The target is a Micromonospora protein containing a NO VEIN domain, and its residues appear here without a prefix: MDPARRRKVEDAAQDRLMAYFRDRGWIVRDVRFGNPYDAIATKNGRTLWLEAKGTETKGAAVIVSRREVQWAREHVGDCVLGILSDVVFAPDGEVDPASGKFRVFTWNPDGGALSARDFDFTPAENDRQD

The starting antibody Fv has heavy (H:) and light (L:) chains, each numbered sequentially: VH: EVKLVESGGGLVKPGGSLKLSCAASGFDLSYYWMSWVRQTPEKRLEWVVSIRTTGRKEYLDSVKGRFTVSRDNARNILYLQMTSLRSEDTAMYFCARLPYYKHDEPEDESVWGAGTSVTVSS VL: DVLMTQTPLSLPVSLGDQASISCRSSQTDLEGGIIGVVDWFLQKPGQSPKLLIYKISNRFSGVPDRFSGSGSGTDFTLKISRVEAEDLGVYYCFQETFGSMTFGGGTKLEIK

Computed backbone of the complex, before any changes:
């Protein structure tokens, strides 16, 4: 996917998830840069960590990072995953704001299925052959 | 060549209004977060506002309600409408494409214009 | 809002010296030390700011390896191992956390 097109889909998903919580009385801050979550929602002393995933596909599965999984495992019950799937672009190149199927989940990595995508490998010194 | 060119600055009295323009070339500004950043006479940089790809806007608290960012995607121009101007709004105003950090890969280069000067004085 | 405090405000050096600029944020996130993104910009005289270091320690394309960034928690540092004449100007740290964007006050690097 074109990085610029990906940015539009990501922003659409973020906006939808933040609006979902703002409409329900939460104060929501976008903190997606450099954090293992995309937004923080606060209400009545409660804090939720929000993760937004956007896709032009059906979104049967989404890509999550190791840091995002770790954060959710450390904050069980306080993390939310929002998925905006079936995102459609209008002819003018903008995301159709009425497009997409929005679903909200408790973000619980251990309640679903995780599949590895990549590995870091550190060779044992005993295997060195030079 | 990726380029941003600001215009519309000038001298205004307190309480006055100005509209700044920023013409983008070499890229489509609708795909990026675009910002206005100002530099005070004391050489402090201050972020003023950003507009995101969806049109969502975020403002510095001290300008909220007085400044409005907008864009014309067809003409590839970013605007800053300033009203109720105060002496502390005196600055060089830069149009900027600031870095985007959602992904592991290096993001696009940050891009700044040369700025347009705004002086608010009686 | 997160305040970024930069020191020193003015840094006179001789060419070839090492220079060190500090930036401290007024806040961490609630979990004790993750601040979103800290970048470093250089504004040379008569020019607009240009990105030097992104995400604390990554040199932007074309930036000489004499520039290095480091830091964690609330404390961040930019170092120049051997100052050259083209390094003169004003350096700014920059962060985005909690929906706000904040520049440090600037450090003017100048020749003695």
């Amino acid at each position: 996917m074109d990085p610029a097109r990906r940015r539009k889909v990501e922003d659409a998903a973020q906006d939808r998830l933040m609006a979902y919580f703002r409409d329900r009385g939460w104060i929501v801050r976008d903190v997606r840069f450099g954090n293992p979550y995309d937004a923080i929602a606060t209400k009545n002393g409660r804090t939720l960590w929000l993760e937004a995933k956007g896709t032009e596909t059906k979104g049967a599965a989404v890509i999550v990072s190791r840091r995002e999984v770790q954060w959710a495992r450390e904050h069980v019950g306080d993390c939310v995953l929002g998925i905006l799937s079936d995102v459609v672009f209008a002819p003018d190149g903008e995301v159709d704001p009425a497009s997409g199927k929005f679903r909200v989940f408790t973000w619980n990595p251990d309640g679903g299925a995780l599949s590895a995508r990549d590995f870091d490998f550190t060779p044992a010194e005993n295997d060195r052959q030079d | 060549e990726v380029k941003l060119v600001e215009s519309g600055g000038g001298l205004v009295k307190p309480g006055g209004s100005l509209k700044l323009s920023c013409a983008a070339s070499g890229f489509d500004l609708s795909y990026y977060w675009m910002s206005w950043v100002r530099q005070t006479p004391e050489k402090r940089l201050e972020w003023v506002v950003s507009i995101r790809t969806t049109g969502r806007k975020e403002y510095l608290d001290s300008v909220k309600g007085r400044f409005t960012v907008s864009r014309d995607n067809a003409r590839n121009i970013l605007y800053l409408q300033m009203t109720s101007l105060r002496s502390e709004d005196t600055a060089m105003y830069f149009c900027a494409r600031l870095p985007y950090y959602k992904h592991d890969e290096p993001e696009d280069e940050s891009v700044w214009g040369a700025g347009t000067s705004v002086t608010v004085s009686s | 809002d997160v305040l970024m405090t930069q020191t020193p405000l003015s840094l006179p050096v001789s060419l070839g010296d090492q220079a060190s600029i500090s930036c401290r944020s007024s806040q961490t996130d609630l979990e004790g030390g993750i601040i979103g993104v800290v970048d470093w910009f250089l504004q040379k005289p008569g020019q607009s700011p240009k990105l030097l270091i992104y995400k604390i320690s990554n040199r932007f394309s074309g930036v000489p390896d004499r520039f290095s960034g480091s830091g964690s928690g609330t404390d961040f540092t930019l170092k120049i191992s051997r100052v050259e004449a083209e390094d003169l100007g004003v350096y700014y740290c920059f962060q985005e956390t909690f929906g706000s964007m904040t520049f440090g006050g600037g450090t003017k690097l100048e020749i003695k």

Every structure and effect described here is a computed prediction, not a measurement.

Would H:Y31D, H:T53E and L:G36V be a gain or a loss for binding? A large predicted loss. Originally, H:Y31 lies against A4, R5 and K8, H:T53 hydrogen-bonds to D11, and L:G36 grazes F33 and G34. The variant cannot be placed reliably, so repulsion between the new glutamate and D11 is only a plausible explanation.

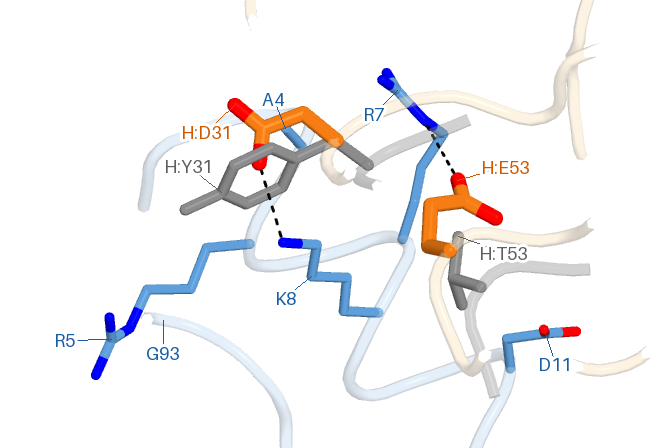
H:T53E and H:Y31D near A4, R7, K8 and D11, with old side chains gray, new ones orange and target residues blue. These views use one predicted model apiece and draw its polar contacts as dashes; the discussion ignores those that don't recur across predictions.

Tighter or looser binding after H:P99K, L:L30D and L:I34G? Much looser, as modelled. L:G34 gains a backbone hydrogen bond to Y37, but neither new charge finds a steady target partner. The proline's faint touch on F33 disappears, as does H:R56's contact with D15. Removing proline may also unsettle CDR-H3.

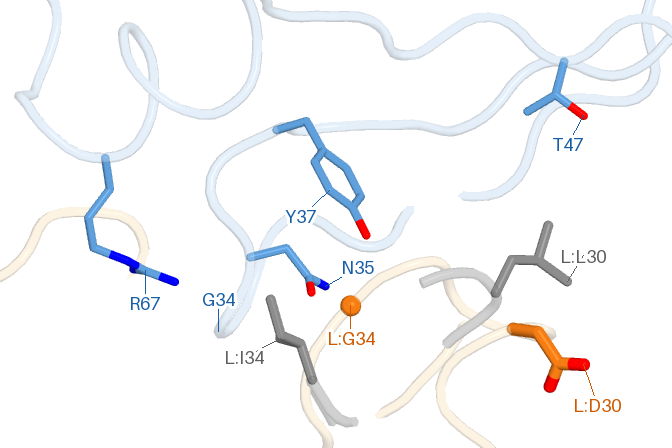
L:I34G and L:L30D with target residues G34, N35 and Y37.

Is a variant with H:T54N, H:H103Q and H:D108E worth ordering? No, predicted binding drops sharply. In the parent sequence, H:T54 hydrogen-bonds to D15, H:H103 to R6 and E10, and H:D108 forms a salt bridge with R7. Such bonds depend on reach and angle, though the variant's placement is too uncertain to show what fails.

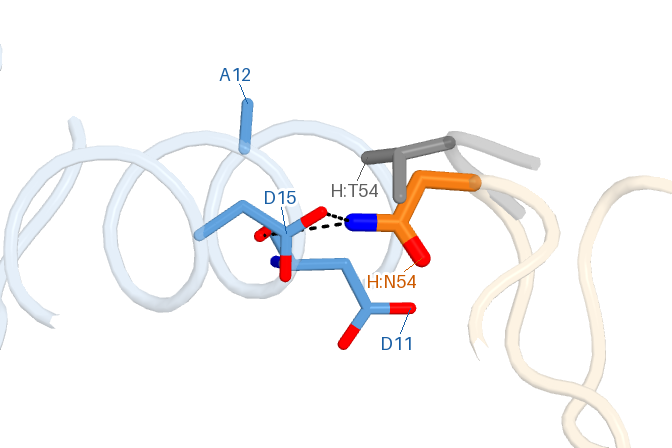
H:T54N beside D11, A12 and D15.

Would H:R52H, H:Y100Q and L:E31Q bind better or worse than the parent sequence? Far worse, by prediction. H:R52's salt bridge with D30 goes, along with H:Y100's hydrogen bonds to E10 and R32. Both shorter replacements only skim the target, and closer contact between L:Q31 and W49 apparently cannot compensate.

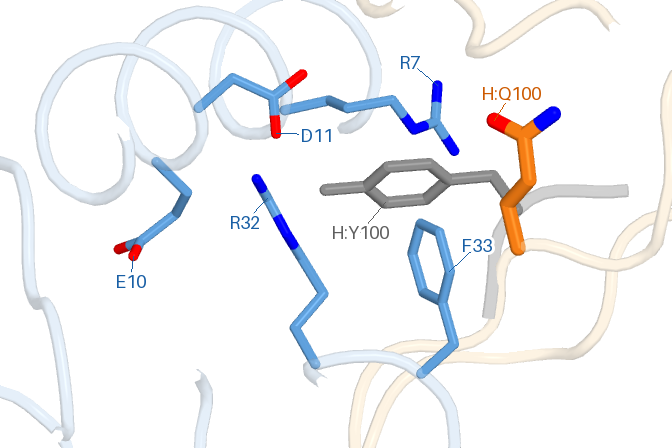
H:Y100Q among R7, E10, R32 and F33.

Is L:S100L alone a gain or a loss? A predicted loss. Neither residue at this CDR-L3 position holds a steady target contact. Its neighbor L:G99 loses a backbone hydrogen bond to D30, suggesting an indirect effect on loop shape.

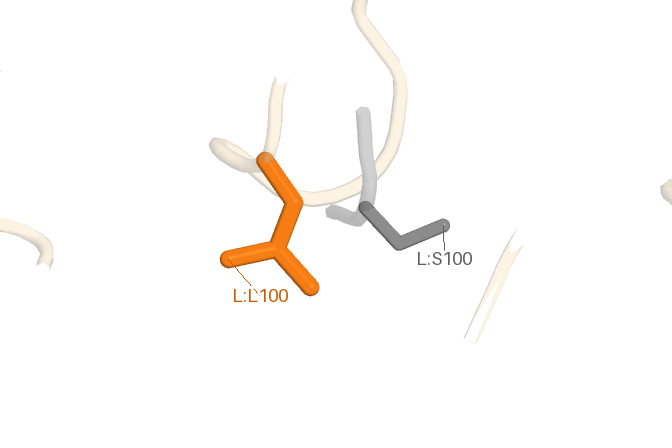
L:S100L, with no target residue close enough to draw.

Tighter or looser after H:Y31G, L:E31S and L:E96V? Tighter, the prediction says, and this becomes the parent sequence. H:G31 gives up the ring's packing but keeps the backbone hydrogen bond to R7, while H:S30 gains a bond to E94. L:S31 only brushes the target. L:V96 meets F33 as the glutamate did, and a nonpolar side chain may suit that ring better, but no single replacement can take the credit.

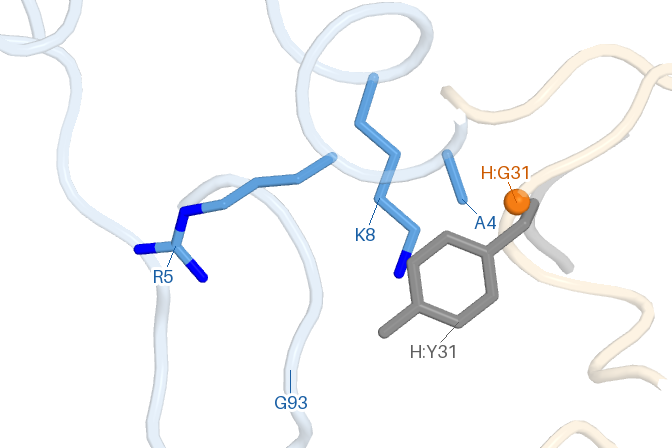
H:Y31G near A4, R5 and K8.

If we order L:F98Y, should we expect better or worse binding? Neither; it is predicted to be about the same, and the replacement is not kept. Both rings rest against R29 and V31, with a backbone hydrogen bond to D30. The extra hydroxyl finds no new partner.

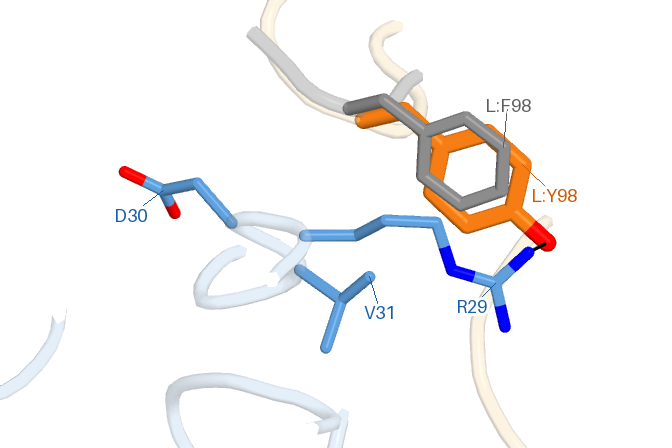
L:F98Y alongside R29, D30 and V31.

Would the H:T53A variant bind better or worse than the parent sequence? Far worse, as computed. Alanine in this CDR-H2 position keeps the contacts with R7 and K8 and the backbone bond to D11, but lacks the hydroxyl that also bonds to D11. H:W33 loses its packing against D11 too. The hydroxyl probably helps anchor the heavy chain to this helix.

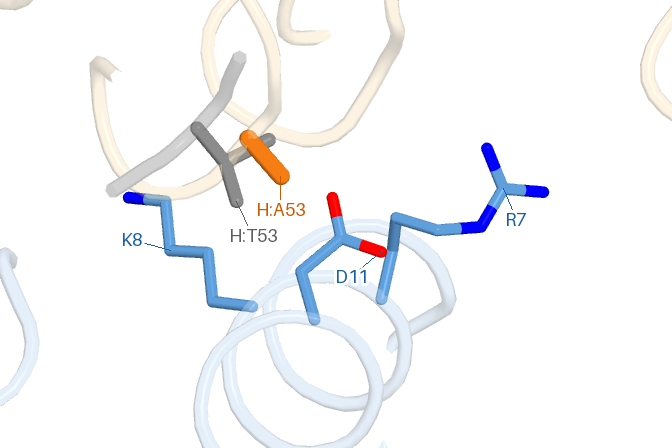
H:T53A next to R7, K8 and D11.

Would H:Y100M be a gain or a loss? A large modelled loss. Methionine still reaches from CDR-H3 to R7 and F33, but does not reproduce tyrosine's hydrogen bond to E10. H:H103 also loses its bond to E10, and H:T53 its backbone bond to D11. Hydrophobic bulk alone seems insufficient here.

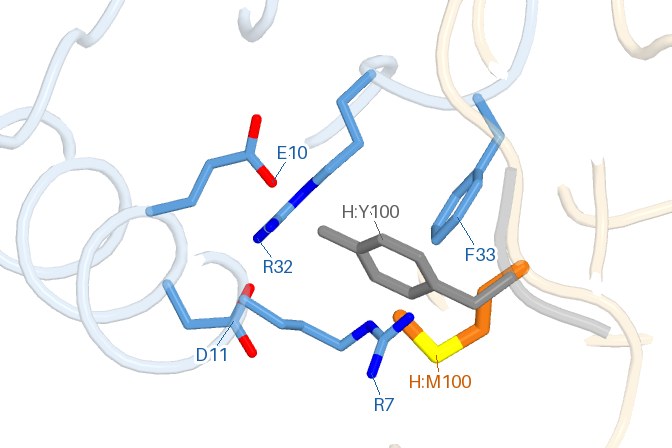
H:Y100M with R7, E10, D11 and F33.

Tighter or looser with H:W33Q, H:T53R and H:Y100W? Much looser is the prediction. The original residues supply hydrogen bonds to D11 and E10 and close contacts with R7 and F33. No dependable bound arrangement emerges, so disruption of that network is a likely but unconfirmed cause.

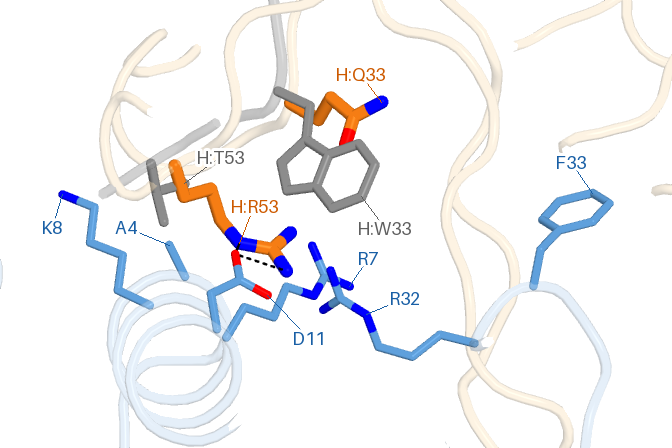
H:T53R and H:W33Q near R7, K8, D11, R32 and F33.

Does H:Y101Q merit an order? Yes, predicted binding improves, and it joins the parent sequence. Glutamine keeps the contact with F33, while H:Y100 now leans on R32, L:V37 reaches F33 and L:D29 forms a salt bridge with R29. A slimmer side chain may let the surrounding loops settle closer.

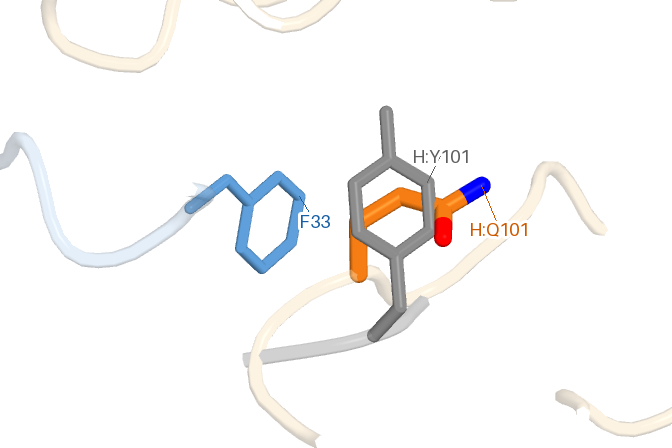
H:Y101Q beside F33.

Would H:P99W, H:H103D and L:V96Y bind better or worse than this parent sequence? Far worse, in the model. L:Y96 still meets F33, but H:W99 and H:D103 make no lasting target contact, and histidine's interactions with R6 and E10 vanish. E10 may repel the aspartate. New salt bridges from H:R56 to D15 and D30 do not rescue the variant.

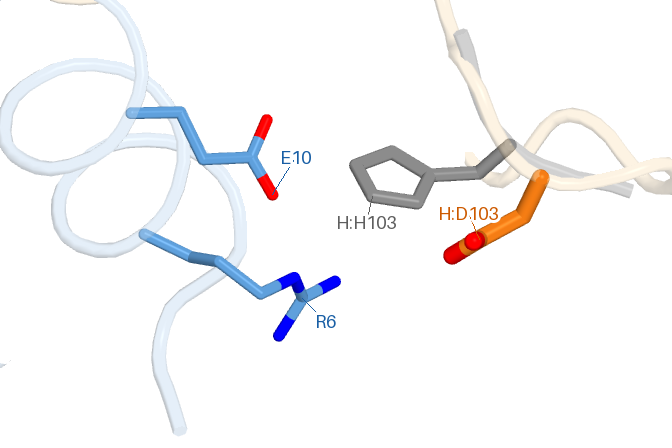
H:H103D with R6 and E10.

With H:Q101 now in place, is H:Y100M a gain or a loss? A predicted loss again, though a less severe one. Tyrosine here contacts R7, R32 and F33 and hydrogen-bonds to E10 and R32. Methionine retains only F33, which supports a role for tyrosine in linking the target's helix and loop.

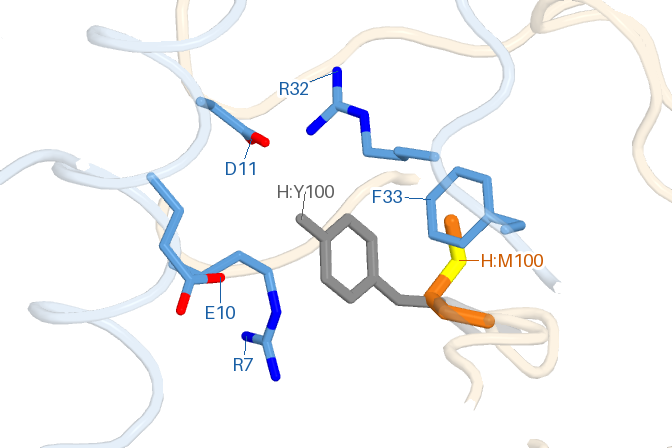
H:Y100M amid R7, E10, R32 and F33.

Tighter or looser after H:T53S, L:I35L and L:V96W? Looser, by prediction. Serine preserves the bonds to D11 but loses contact with R7. In CDR-L1, leucine gives up isoleucine's hold on G34 and N35, while L:W96 stays against F33. Even similar side chains may fit differently, though their individual costs cannot be separated.

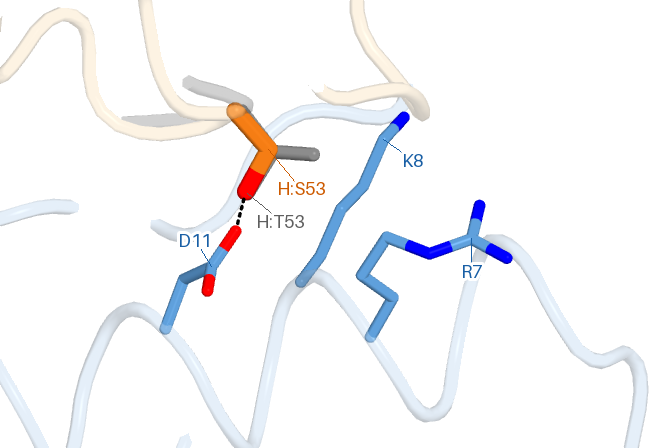
H:T53S beside R7, K8 and D11.

Would ordering L:G32T get us better or worse binding? Neither; modelled binding is about level, so glycine stays. The backbone hydrogen bond to W49 survives and the one to Y37 goes, suggesting that this part of CDR-L1 has some latitude.

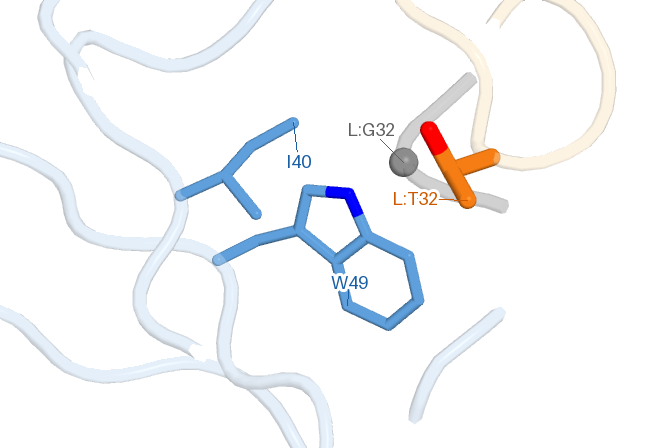
L:G32T near I40 and W49.

Would H:R52Y, L:V37M and L:F98D bind better or worse than the parent sequence? Worse, as predicted. H:Y52 removes a positive charge near R32 and lies against D11 and R32, but sacrifices arginine's salt bridge with D30. L:M37 loses F33, and L:D98 loses V31 and the backbone bond to D30. These losses may outweigh H:R56's new salt bridges to D15 and D30.

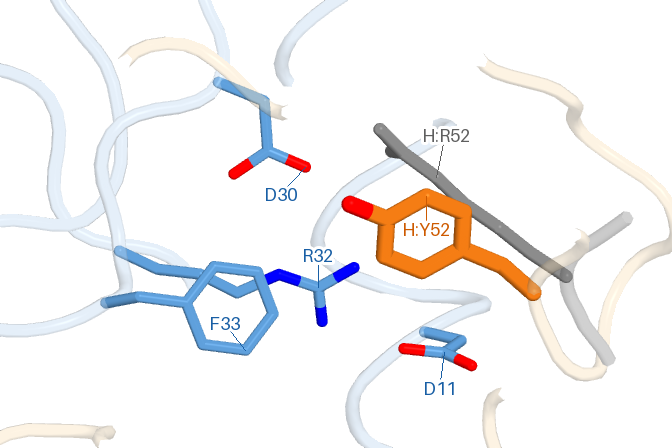
H:R52Y among D11, D30, R32 and F33.

Are H:P99F, H:D108K and L:G32I a gain or a loss? A large computed loss. H:F99 gains packing against F33, and L:I32 trades backbone bonds to Y37 and W49 for contact with I40. The clearest suspect is H:D108K, which turns a salt bridge with R7 into a meeting of positive charges, although it is not tested alone.

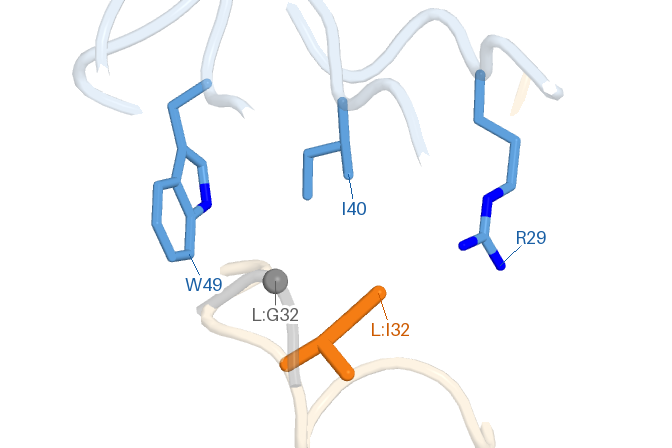
L:G32I with R29, I40 and W49.

The best design overall carries H:Y31G, H:Y101Q, L:E31S and L:E96V. Its interface is confidently modelled, and it is predicted to bind far better than the starting Fv: VH: EVKLVESGGGLVKPGGSLKLSCAASGFDLSGYWMSWVRQTPEKRLEWVVSIRTTGRKEYLDSVKGRFTVSRDNARNILYLQMTSLRSEDTAMYFCARLPYQKHDEPEDESVWGAGTSVTVSS VL: DVLMTQTPLSLPVSLGDQASISCRSSQTDLSGGIIGVVDWFLQKPGQSPKLLIYKISNRFSGVPDRFSGSGSGTDFTLKISRVEAEDLGVYYCFQVTFGSMTFGGGTKLEIK

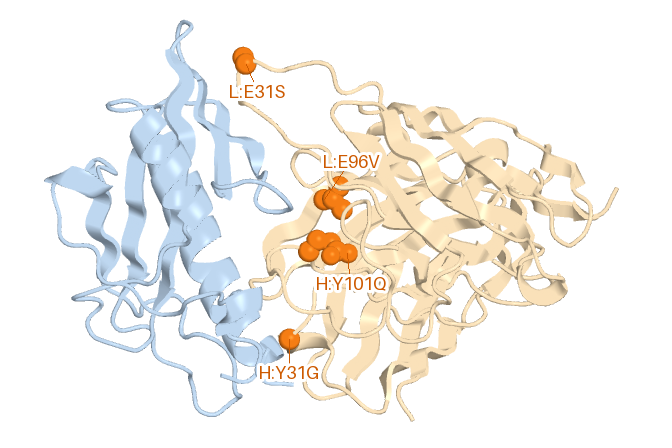
The final complex, with the target pale blue, the binder pale orange and side chains that differ from the start as orange spheres.

For this target, the predictions favor a binder that grips both the charged helix around R7, E10 and D11 and the loop around F33. Single replacements make the strongest case for H:T53, with its small hydroxyl-bearing side chain at D11, and H:Y100, with a ring against F33 and a hydrogen bond to E10. Combined replacements suggest keeping aromatic H:W33, hydrogen-bonding H:T54 and H:H103, positive H:R52 opposite D30 and negative H:D108 opposite R7.

Around that core, the predictions favor glutamine at H:101 and the combination of H:G31, L:S31 and L:V96. The light chain adds nonpolar and backbone contacts through L:I34, L:I35 and L:98, where either phenylalanine or tyrosine serves. The modelled results argue against stripping the key hydroxyls, placing like charges beside R7, E10 or D11, or putting leucine at L:100. Replacing H:P99 also looks risky, although it is only ever changed alongside other residues.